# Recognizing a helical groove on an HTH cro/C1-type domain

Target, an HTH cro/C1-type domain-containing protein from Bacteroidota: MVTIGQTLQKLRESNGVSGSSIAKAAGLSTATYYNVERGYKEASFIVIFRICRFYEISLHEFADIVTPAELERPELTSIRFMEKRKAKLLRLLQEGTSSEGGTP

Starting binder, a 77-residue minibinder: SSSELEKELKSEIAELGELLKKYIKNGDKFSKAEEKEANKKYRKIISLMKKIAKEDGDEDSFANYFFLFFVLLDEAI

Predicted starting complex, target first:
Amino acid sequence: MVTIGQTLQKLRESNGVSGSSIAKAAGLSTATYYNVERGYKEASFIVIFRICRFYEISLHEFADIVTPAELERPELTSIRFMEKRKAKLLRLLQEGTSSEGGTP
Amino acid sequence: SSSELEKELKSEIAELGELLKKYIKNGDKFSKAEEKEANKKYRKIISLMKKIAKEDGDEDSFANYFFLFFVLLDEAI
């Protein structure tokens, strides 16, 4: 599972936003928002999406922040990880794995 | 099979993308029912990615799918 709460806290602090302000944007009580930051509650997808809209960042940009820094997995930031990601993207976009079997 | 799981994954991502496009068009407003539906699709997508990663026998495969999910969804909206 990806740890999102620490990323949310860093985003809030770097943007100088109060907990009550971002909680309101996310559609949460201030207390519930802090529980999400602390890992006591799971961040729902809609909470993530509304937060991205508030900070004016794309889902892609959010993923870039979360994936390497929050996983504590150095191999996930390596060139090998990036190559695996590209290969999986290509396969997922075109009828799954049939192109692999059809490659001359 | 992994092929059937990937087909289901693509379908769920496309459906979530359509839901998010409606939310954006409606001025970034979500009813409670719409929030519940979107979050349910997200949880199903996560479950599918975990199953595919397990069948691949590669822990890093889930991280790749997780990143791809956000990128693909961003491109769909």

Domains of this family typically bind DNA. The starting binder covers a greasy patch on the target formed by Phe45, Ile46, Ile48, Phe49, Leu59, Phe62 and Ala63, with His60 beside it. Basic residues, among them Arg53, Arg73 and Lys84, surround the patch. The binder brings three helices: the first and third supply most of the nonpolar side chains, and the second runs past target Phe45 and Ile46.

The structures and the changes in binding described here are all computed; none has been measured. Each design is compared with the parent, the best design up to that point. All mutations are in the binder.

## L16W/F30Y

Leu16, on helix 1, rests against target Phe45. Phe30, in the loop after that helix, covers target Ile46. The design enlarges the first side chain and adds a hydroxyl to the second.

Following L16W/F30Y, this binder is predicted to bind the target far less tightly, so the parent stays as it was. Neither new side chain can be placed with confidence, so the contacts offer no explanation. Bulky Trp16 may be hard to fit against Phe45, but the two mutations are not separated.

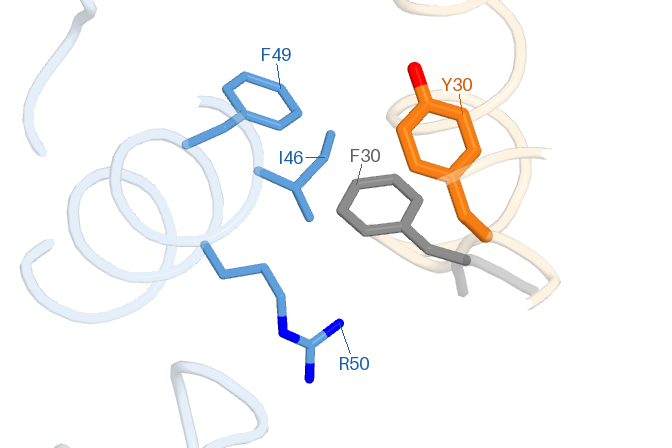
F30Y in close-up near target Ile46, Phe49 and Arg50, with the old side chain gray, the new one orange and the target's residues blue. Here and below, any dashes link polar atoms that lie close in one sampled model; the text follows the consensus of the predictions, so the two can differ.

## E35P/D56P

Both positions are on helix 2. Glu35 lies against target Ile46, while Asp56 only grazes target Lys88.

Grafting E35P/D56P onto the parent is predicted to leave its grip on the target about the same, and the mutations are not carried forward. Pro35 still covers Ile46, and Pro56 has no lasting partner. Nearby, Asp58 gains a salt bridge to Lys88 while Ile77 leaves target Phe49. These small gains and losses may roughly cancel.

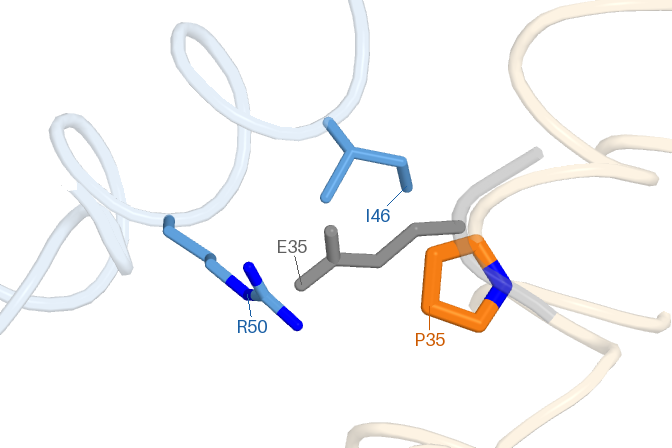
E35P in close-up, with target Ile46 and Arg50.

## K50E/E59P

Lys50, on helix 2, has no lasting contact with the target. Glu59, in the loop before helix 3, forms a salt bridge with target Arg73.

With K50E/E59P in place, predicted binding rises, and both mutations enter the parent. The contacts explain this only in part. Glu50 still touches nothing steadily, and Pro59 merely brushes Arg73, so a salt bridge is lost. Elsewhere, Asp60 now pairs with target Lys84 and Val71 reaches target Leu89, which may compensate.

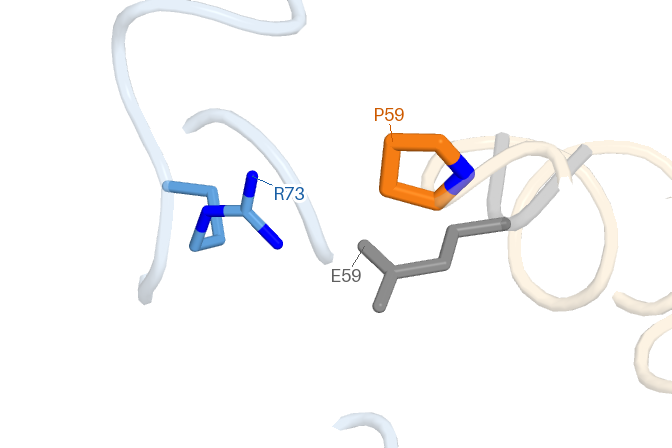
E59P in close-up, with target Arg73.

## E6Q/S11M/F70Q

Glu6, on helix 1, pairs with target Arg91, and Ser11 on the same helix touches nothing steadily. Phe70, on helix 3, is buried against target Leu59, Phe62 and Ala63.

Introducing E6Q/S11M/F70Q into the binder is predicted to decrease its affinity for the target, and the parent is kept. Gln6 loses the salt bridge, Met11 finds no partner, and Gln70 keeps Leu59 but trades Phe62 and Ala63 for His60. The binder also settles differently. A polar amide is probably a poor match for this greasy pocket, though the three mutations are not tested apart.

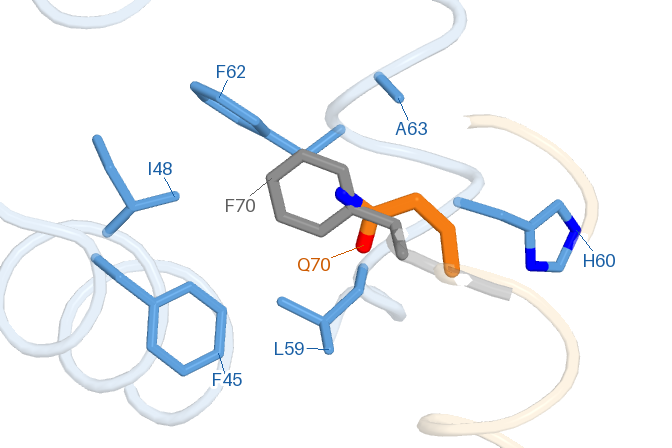
F70Q in close-up, with target Phe45, Ile48, Leu59, His60, Phe62 and Ala63.

## F70M/V71K

Phe70 again starts against target Leu59, Phe62 and Ala63. Its neighbor Val71 touches target His60 and Leu89.

It is through F70M/V71K that the binder is modified, and its predicted affinity for the target rises; both mutations join the parent. Met70 meets Phe45, Leu59 and Ala63, and Lys71 keeps His60 but leaves Leu89. As the binder shifts, Glu50 gains a salt bridge to target Arg73. Flexible, nonpolar methionine plausibly suits the pocket, but the share owed to each mutation is unknown.

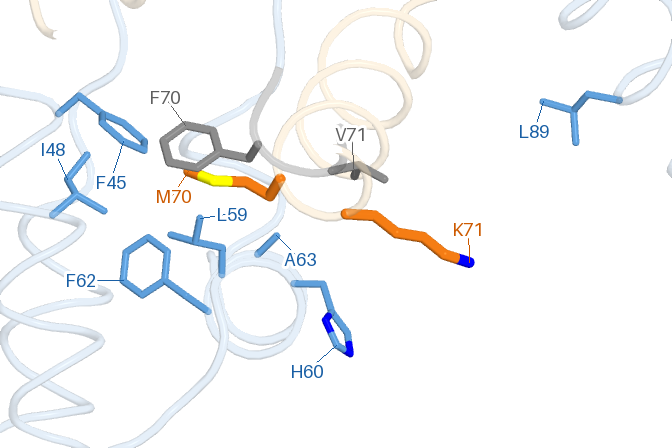
F70M and V71K in close-up, with target Phe45, Ile48, Leu59, His60, Phe62, Ala63 and Leu89.

## I24V

Ile24, near the end of helix 1, sits against target Phe49. The mutation trims its side chain by one carbon.

Following I24V, this binder is predicted to bind the target about as tightly as the parent, which remains unchanged. Val24 still covers Phe49, and binder Asp74 gains hydrogen bonds to the backbone of Leu59 and His60. The likely reason is that valine is nonpolar too, and only slightly smaller.

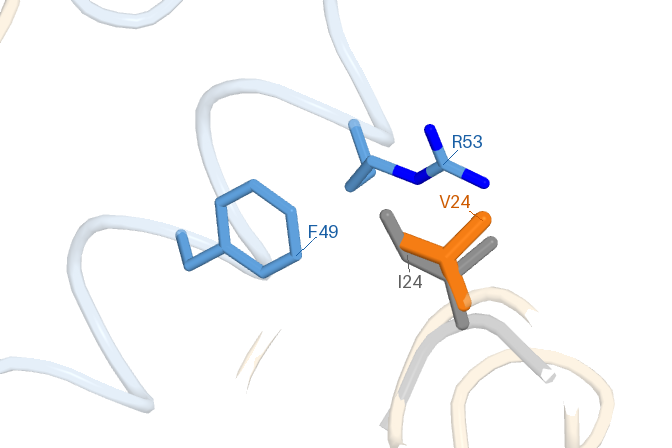
I24V in close-up, with target Phe49 and Arg53.

## Y23L/F62A

Tyr23, on helix 1, lies against target Ile46 and Phe49 and hydrogen-bonds to target Arg50. The binder's Phe62, on helix 3, covers target Val2, Leu71 and Arg73.

Grafting Y23L/F62A onto the parent is predicted to loosen its grip on the target greatly, so neither mutation is kept. Leu23 retains only Phe49, losing the hydrogen bond, and Ala62 reaches nothing steadily. The binder shifts, and Glu50 loses its salt bridge to Arg73. The loss of two aromatic side chains probably matters, in proportions that cannot be assigned.

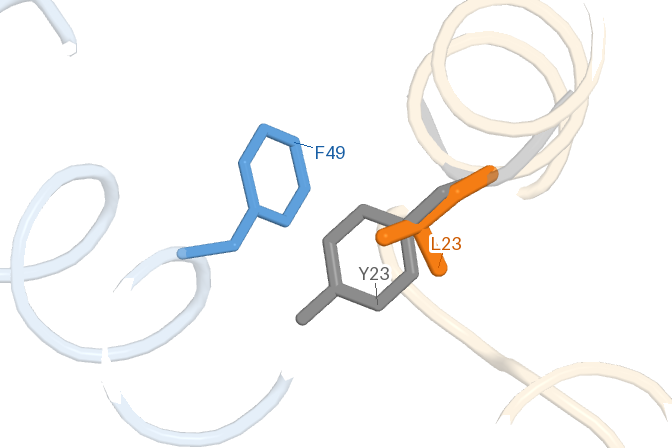
Y23L in close-up, with target Phe49 and the old binder laid onto the new pose.

## L20M/R43K/L73I

Leu20, on helix 1, touches target Phe45 and Phe49. Arg43, on helix 2, has no steady partner. Leu73, on helix 3, meets target Phe45 and Leu59.

With L20M/R43K/L73I in place, predicted binding rises, and all three mutations are carried forward. Met20 keeps both phenylalanines and adds target Ile46, Lys43 just grazes target Glu42, and Ile73 holds its old contacts. Asp74 also hydrogen-bonds to the backbone of Leu59 and His60. Methionine's longer reach may help, but it is not tested alone.

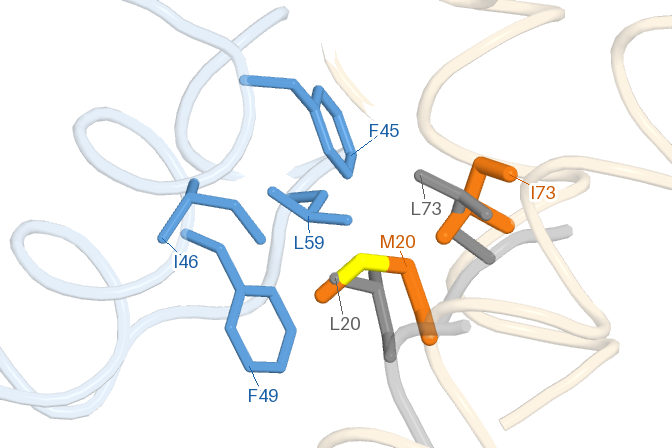
L20M and L73I in close-up, with target Phe45, Ile46, Phe49 and Leu59.

## E50Y/M70I

Glu50 makes only slight contact with target Met1 and Arg73 in this parent. Met70 fills the space beside target Phe45, Leu59 and Ala63.

Introducing E50Y/M70I into the binder is predicted to decrease its affinity for the target by a large margin, and the parent stands. Tyr50 makes no steady contact, and Ile70 keeps Leu59 and Ala63 but loses Phe45. The binder shifts, and its Phe66 and Phe67 each lose a contact. Branched isoleucine may fill the pocket less well than methionine, but E50Y could contribute too.

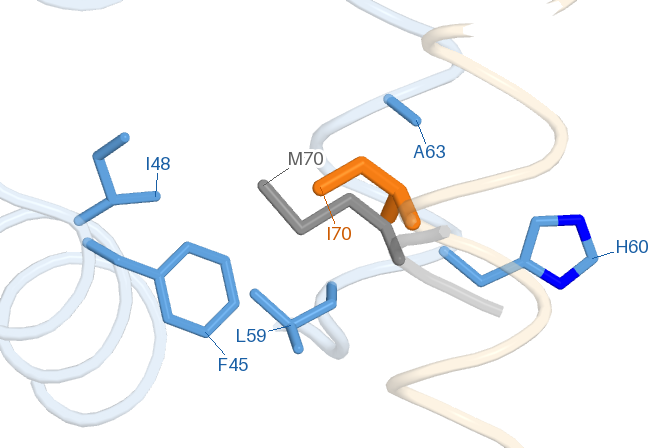
M70I in close-up, with target Phe45, Ile48, Leu59, His60 and Ala63.

## Y23F/Y42I/P59E

Tyr23 touches target Ile46 and Phe49 and hydrogen-bonds to target Arg50. Tyr42, on helix 2, lies against target Phe45. Pro59 covers target Thr77 and Phe81.

It is through Y23F/Y42I/P59E that the binder is modified, and its predicted affinity for the target falls; the parent is unchanged. Phe23 still covers Phe49 and Arg50, but without the hydroxyl its hydrogen bond is gone. Ile42 keeps Phe45 and gains Ile46, whereas Glu59 has no steady partner. Binder Glu35 also loses a salt bridge to Arg50. The missing hydroxyl is one plausible cost among several.

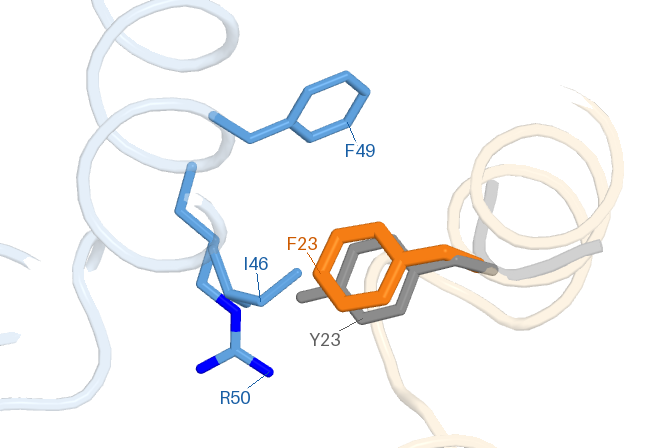
Y23F in close-up, with target Ile46, Phe49 and Arg50 and the old binder laid onto the new pose.

## K54I

Lys54, toward the end of helix 2, has only a glancing contact with target Leu76. This single mutation replaces a charged side chain with a nonpolar one.

Following K54I, this binder is predicted to bind the target more tightly, and the mutation enters the parent. Ile54 lies against target Glu75. Around it, Glu50 settles on Arg73, Pro59 on Arg80, and Asp74 gains a hydrogen bond to Ser58. The gain belongs to K54I alone, perhaps because isoleucine is easier to bury than a charged lysine.

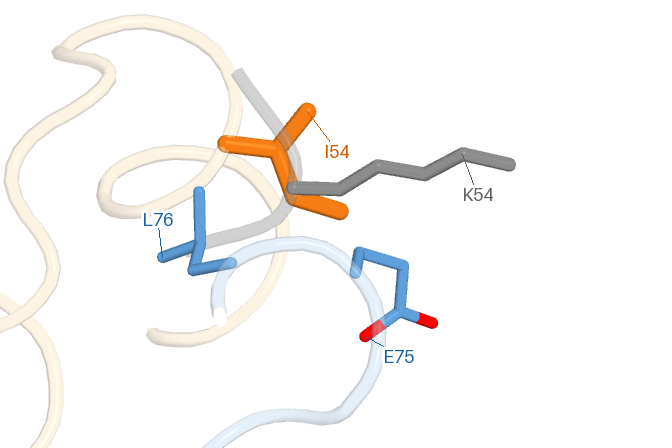
K54I in close-up, with target Glu75 and Leu76.

## M20A/D60K/I77L

Met20 spans target Phe45, Ile46 and Phe49. Asp60, at the start of helix 3, forms a salt bridge with target Arg80. Ile77, at the chain's end, covers Phe49.

Grafting M20A/D60K/I77L onto the parent is predicted to loosen its grip on the target, so the parent is retained. Ala20 reaches only Phe49, Lys60 lies against target Glu72 instead of pairing with Arg80, and Leu77 keeps its contact. The smaller side chain and the reversed charge are both plausible causes.

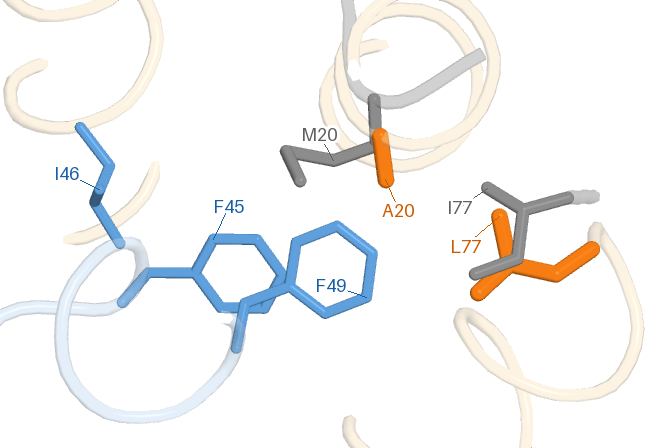
M20A and I77L in close-up, with target Phe45, Ile46 and Phe49.

## K71Y/D74N

Lys71 touches target His60. Asp74, farther along helix 3, contacts target Ser58, Leu59 and His60, with hydrogen bonds to Ser58 and to the backbone of the other two.

With K71Y/D74N in place, predicted binding falls, and neither mutation is kept. Tyr71 still meets His60, but Asn74 only skims its three former partners and loses the hydrogen bonds. Removing the negative charge at position 74 probably weakens this anchor, although K71Y may add to the loss.

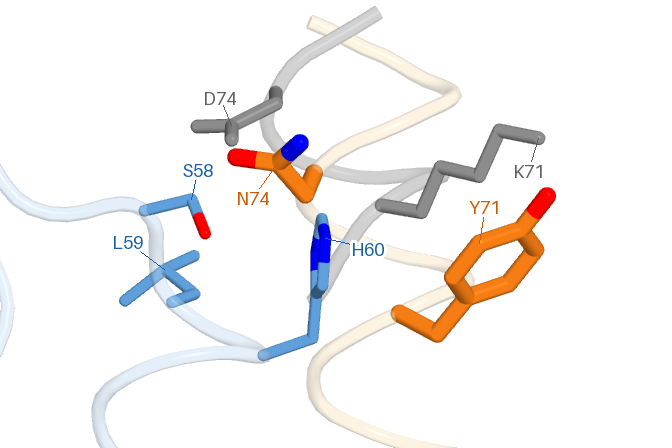
D74N and K71Y in close-up, with target Ser58, Leu59 and His60.

## N39L/I46M

Asn39, on helix 2, touches target Ser44 and hydrogen-bonds to the backbone of target Phe45. The binder's Ile46, one helix position in from the edge, covers target Val2.

Introducing N39L/I46M into the binder is predicted to decrease its affinity for the target greatly, and the parent stays in place. Leu39 hardly meets Ser44, and Met46 has no steady contact. The binder shifts, and the salt bridge from Glu35 to Arg50 disappears. Leucine cannot replace asparagine's side-chain hydrogen bond, a likely part of the loss.

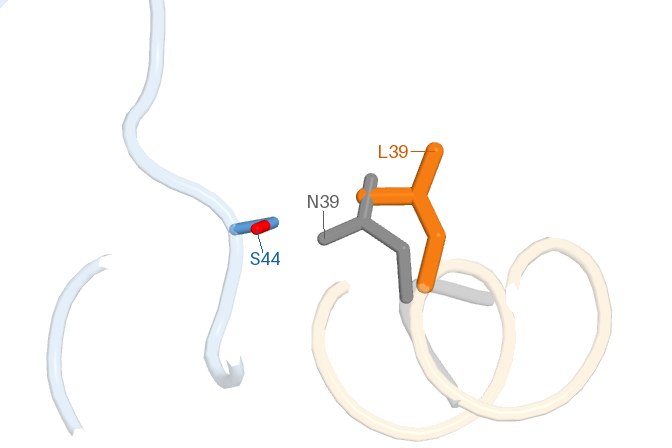
N39L in close-up, with target Ser44 and the old binder laid onto the new pose.

## F66I/F67N

These neighbors are on helix 3. Phe66 covers target Ala63 and Leu71, and Phe67 covers target His60, Ala63 and Asp64.

It is through F66I/F67N that the binder is modified, and its predicted affinity for the target falls sharply; the parent is not changed. Ile66 keeps only Leu71, and Asn67 has just faint contact with its old partners. Small, polar asparagine is probably a poor substitute for an aromatic ring here, but the two effects remain entangled.

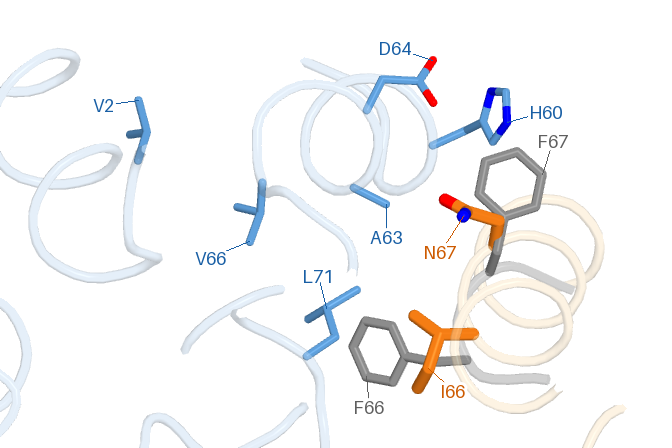
F67N and F66I in close-up, with target Val2, His60, Ala63, Asp64, Val66 and Leu71.

## K43F/E50Q

Lys43 grazes target Glu42. Glu50 now forms a salt bridge with target Arg73 and hydrogen-bonds to the backbone of Met1.

Following K43F/E50Q, this binder is predicted to bind the target less tightly, and the parent is kept. Phe43 lies more firmly against Glu42, but Gln50 only brushes Met1 and loses Arg73. The likely reason is charge: neutral glutamine cannot form the salt bridge. The binder also shifts, costing the Glu35 to Arg50 pairing.

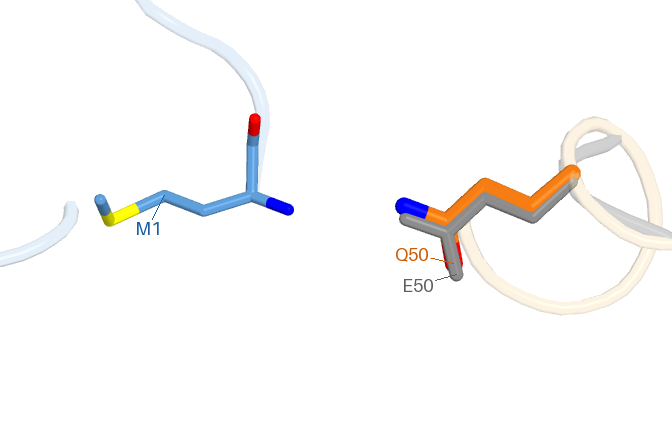
E50Q in close-up, with target Met1 and the old binder laid onto the new pose.

## F30L/F62L/F66D

Phe30 covers target Ile46. The binder's Phe62 meets target Val2, Leu71 and Arg73, and Phe66 meets target Ala63 and Leu71.

Grafting F30L/F62L/F66D onto the parent is predicted to loosen its grip on the target, and none of the three is adopted. Leu30 has only a light touch on Ile46, Leu62 has no steady contact, and Asp66 skims target Ile4. The binder sits in a different place, so contacts cannot be compared one by one. A charge replacing an aromatic ring at position 66 is a plausible contributor.

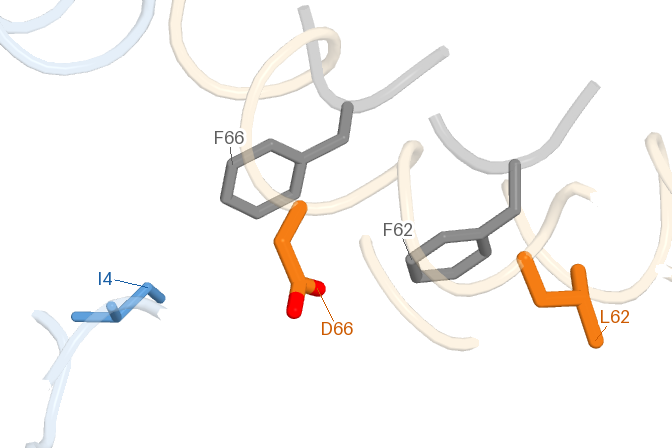
F66D and F62L in close-up, with target Ile4 and the old binder laid onto the new pose.

## The best design

The best design overall is the parent that K54I completes. It carries K50E, E59P, F70M, V71K, L20M, R43K, L73I and K54I, and is predicted to bind far more tightly than the starting binder.

Final binder: SSSELEKELKSEIAELGELMKKYIKNGDKFSKAEEKEANKKYKKIISLMEKIAIEDGDPDSFANYFFLFMKLIDEAI

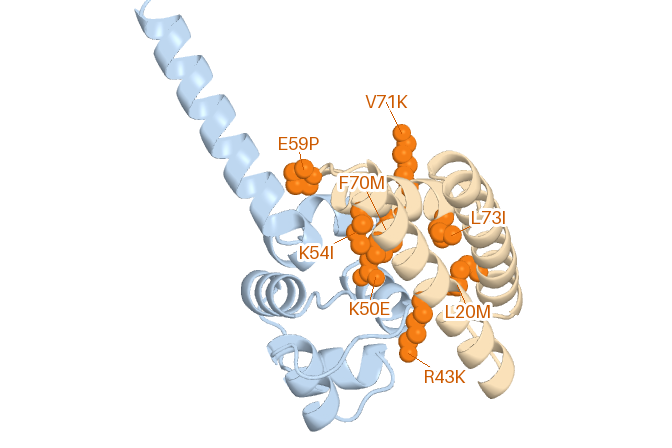
The whole final complex, with the target pale blue, the binder pale orange and the side chains that differ from the start shown as orange spheres.

## What this target wants from a binder

The predictions favor a nonpolar core on helices 1 and 3, facing target Phe45, Phe49, Leu59 and Ala63. Position 70 is the most closely explored: methionine appears in a gain, while glutamine and isoleucine appear in losses, always with other mutations. At position 20, methionine likewise looks better than alanine. Position 24 is more forgiving, since valine alone does about as well as isoleucine.

Aromatic side chains are favored at 62, 66 and 67, where every replacement tried accompanies a loss. Tyrosine at 23 also looks worth keeping, for both its ring and its hydrogen bond to Arg50.

Around this core, the predictions favor acids facing the target's arginines: Glu50 toward Arg73 and Asp60 toward Arg80. Asp74 and Asn39 hold the target's backbone through their side chains, and their replacements coincide with losses. At the edge, isoleucine at 54 is the one gain credited to a single mutation.

What to avoid, then, is polar or shortened side chains in the core, neutral or basic ones opposite the arginines, and leucine in place of Asn39. Most of these lessons come from combined mutations, so they are best taken as leads to test one at a time.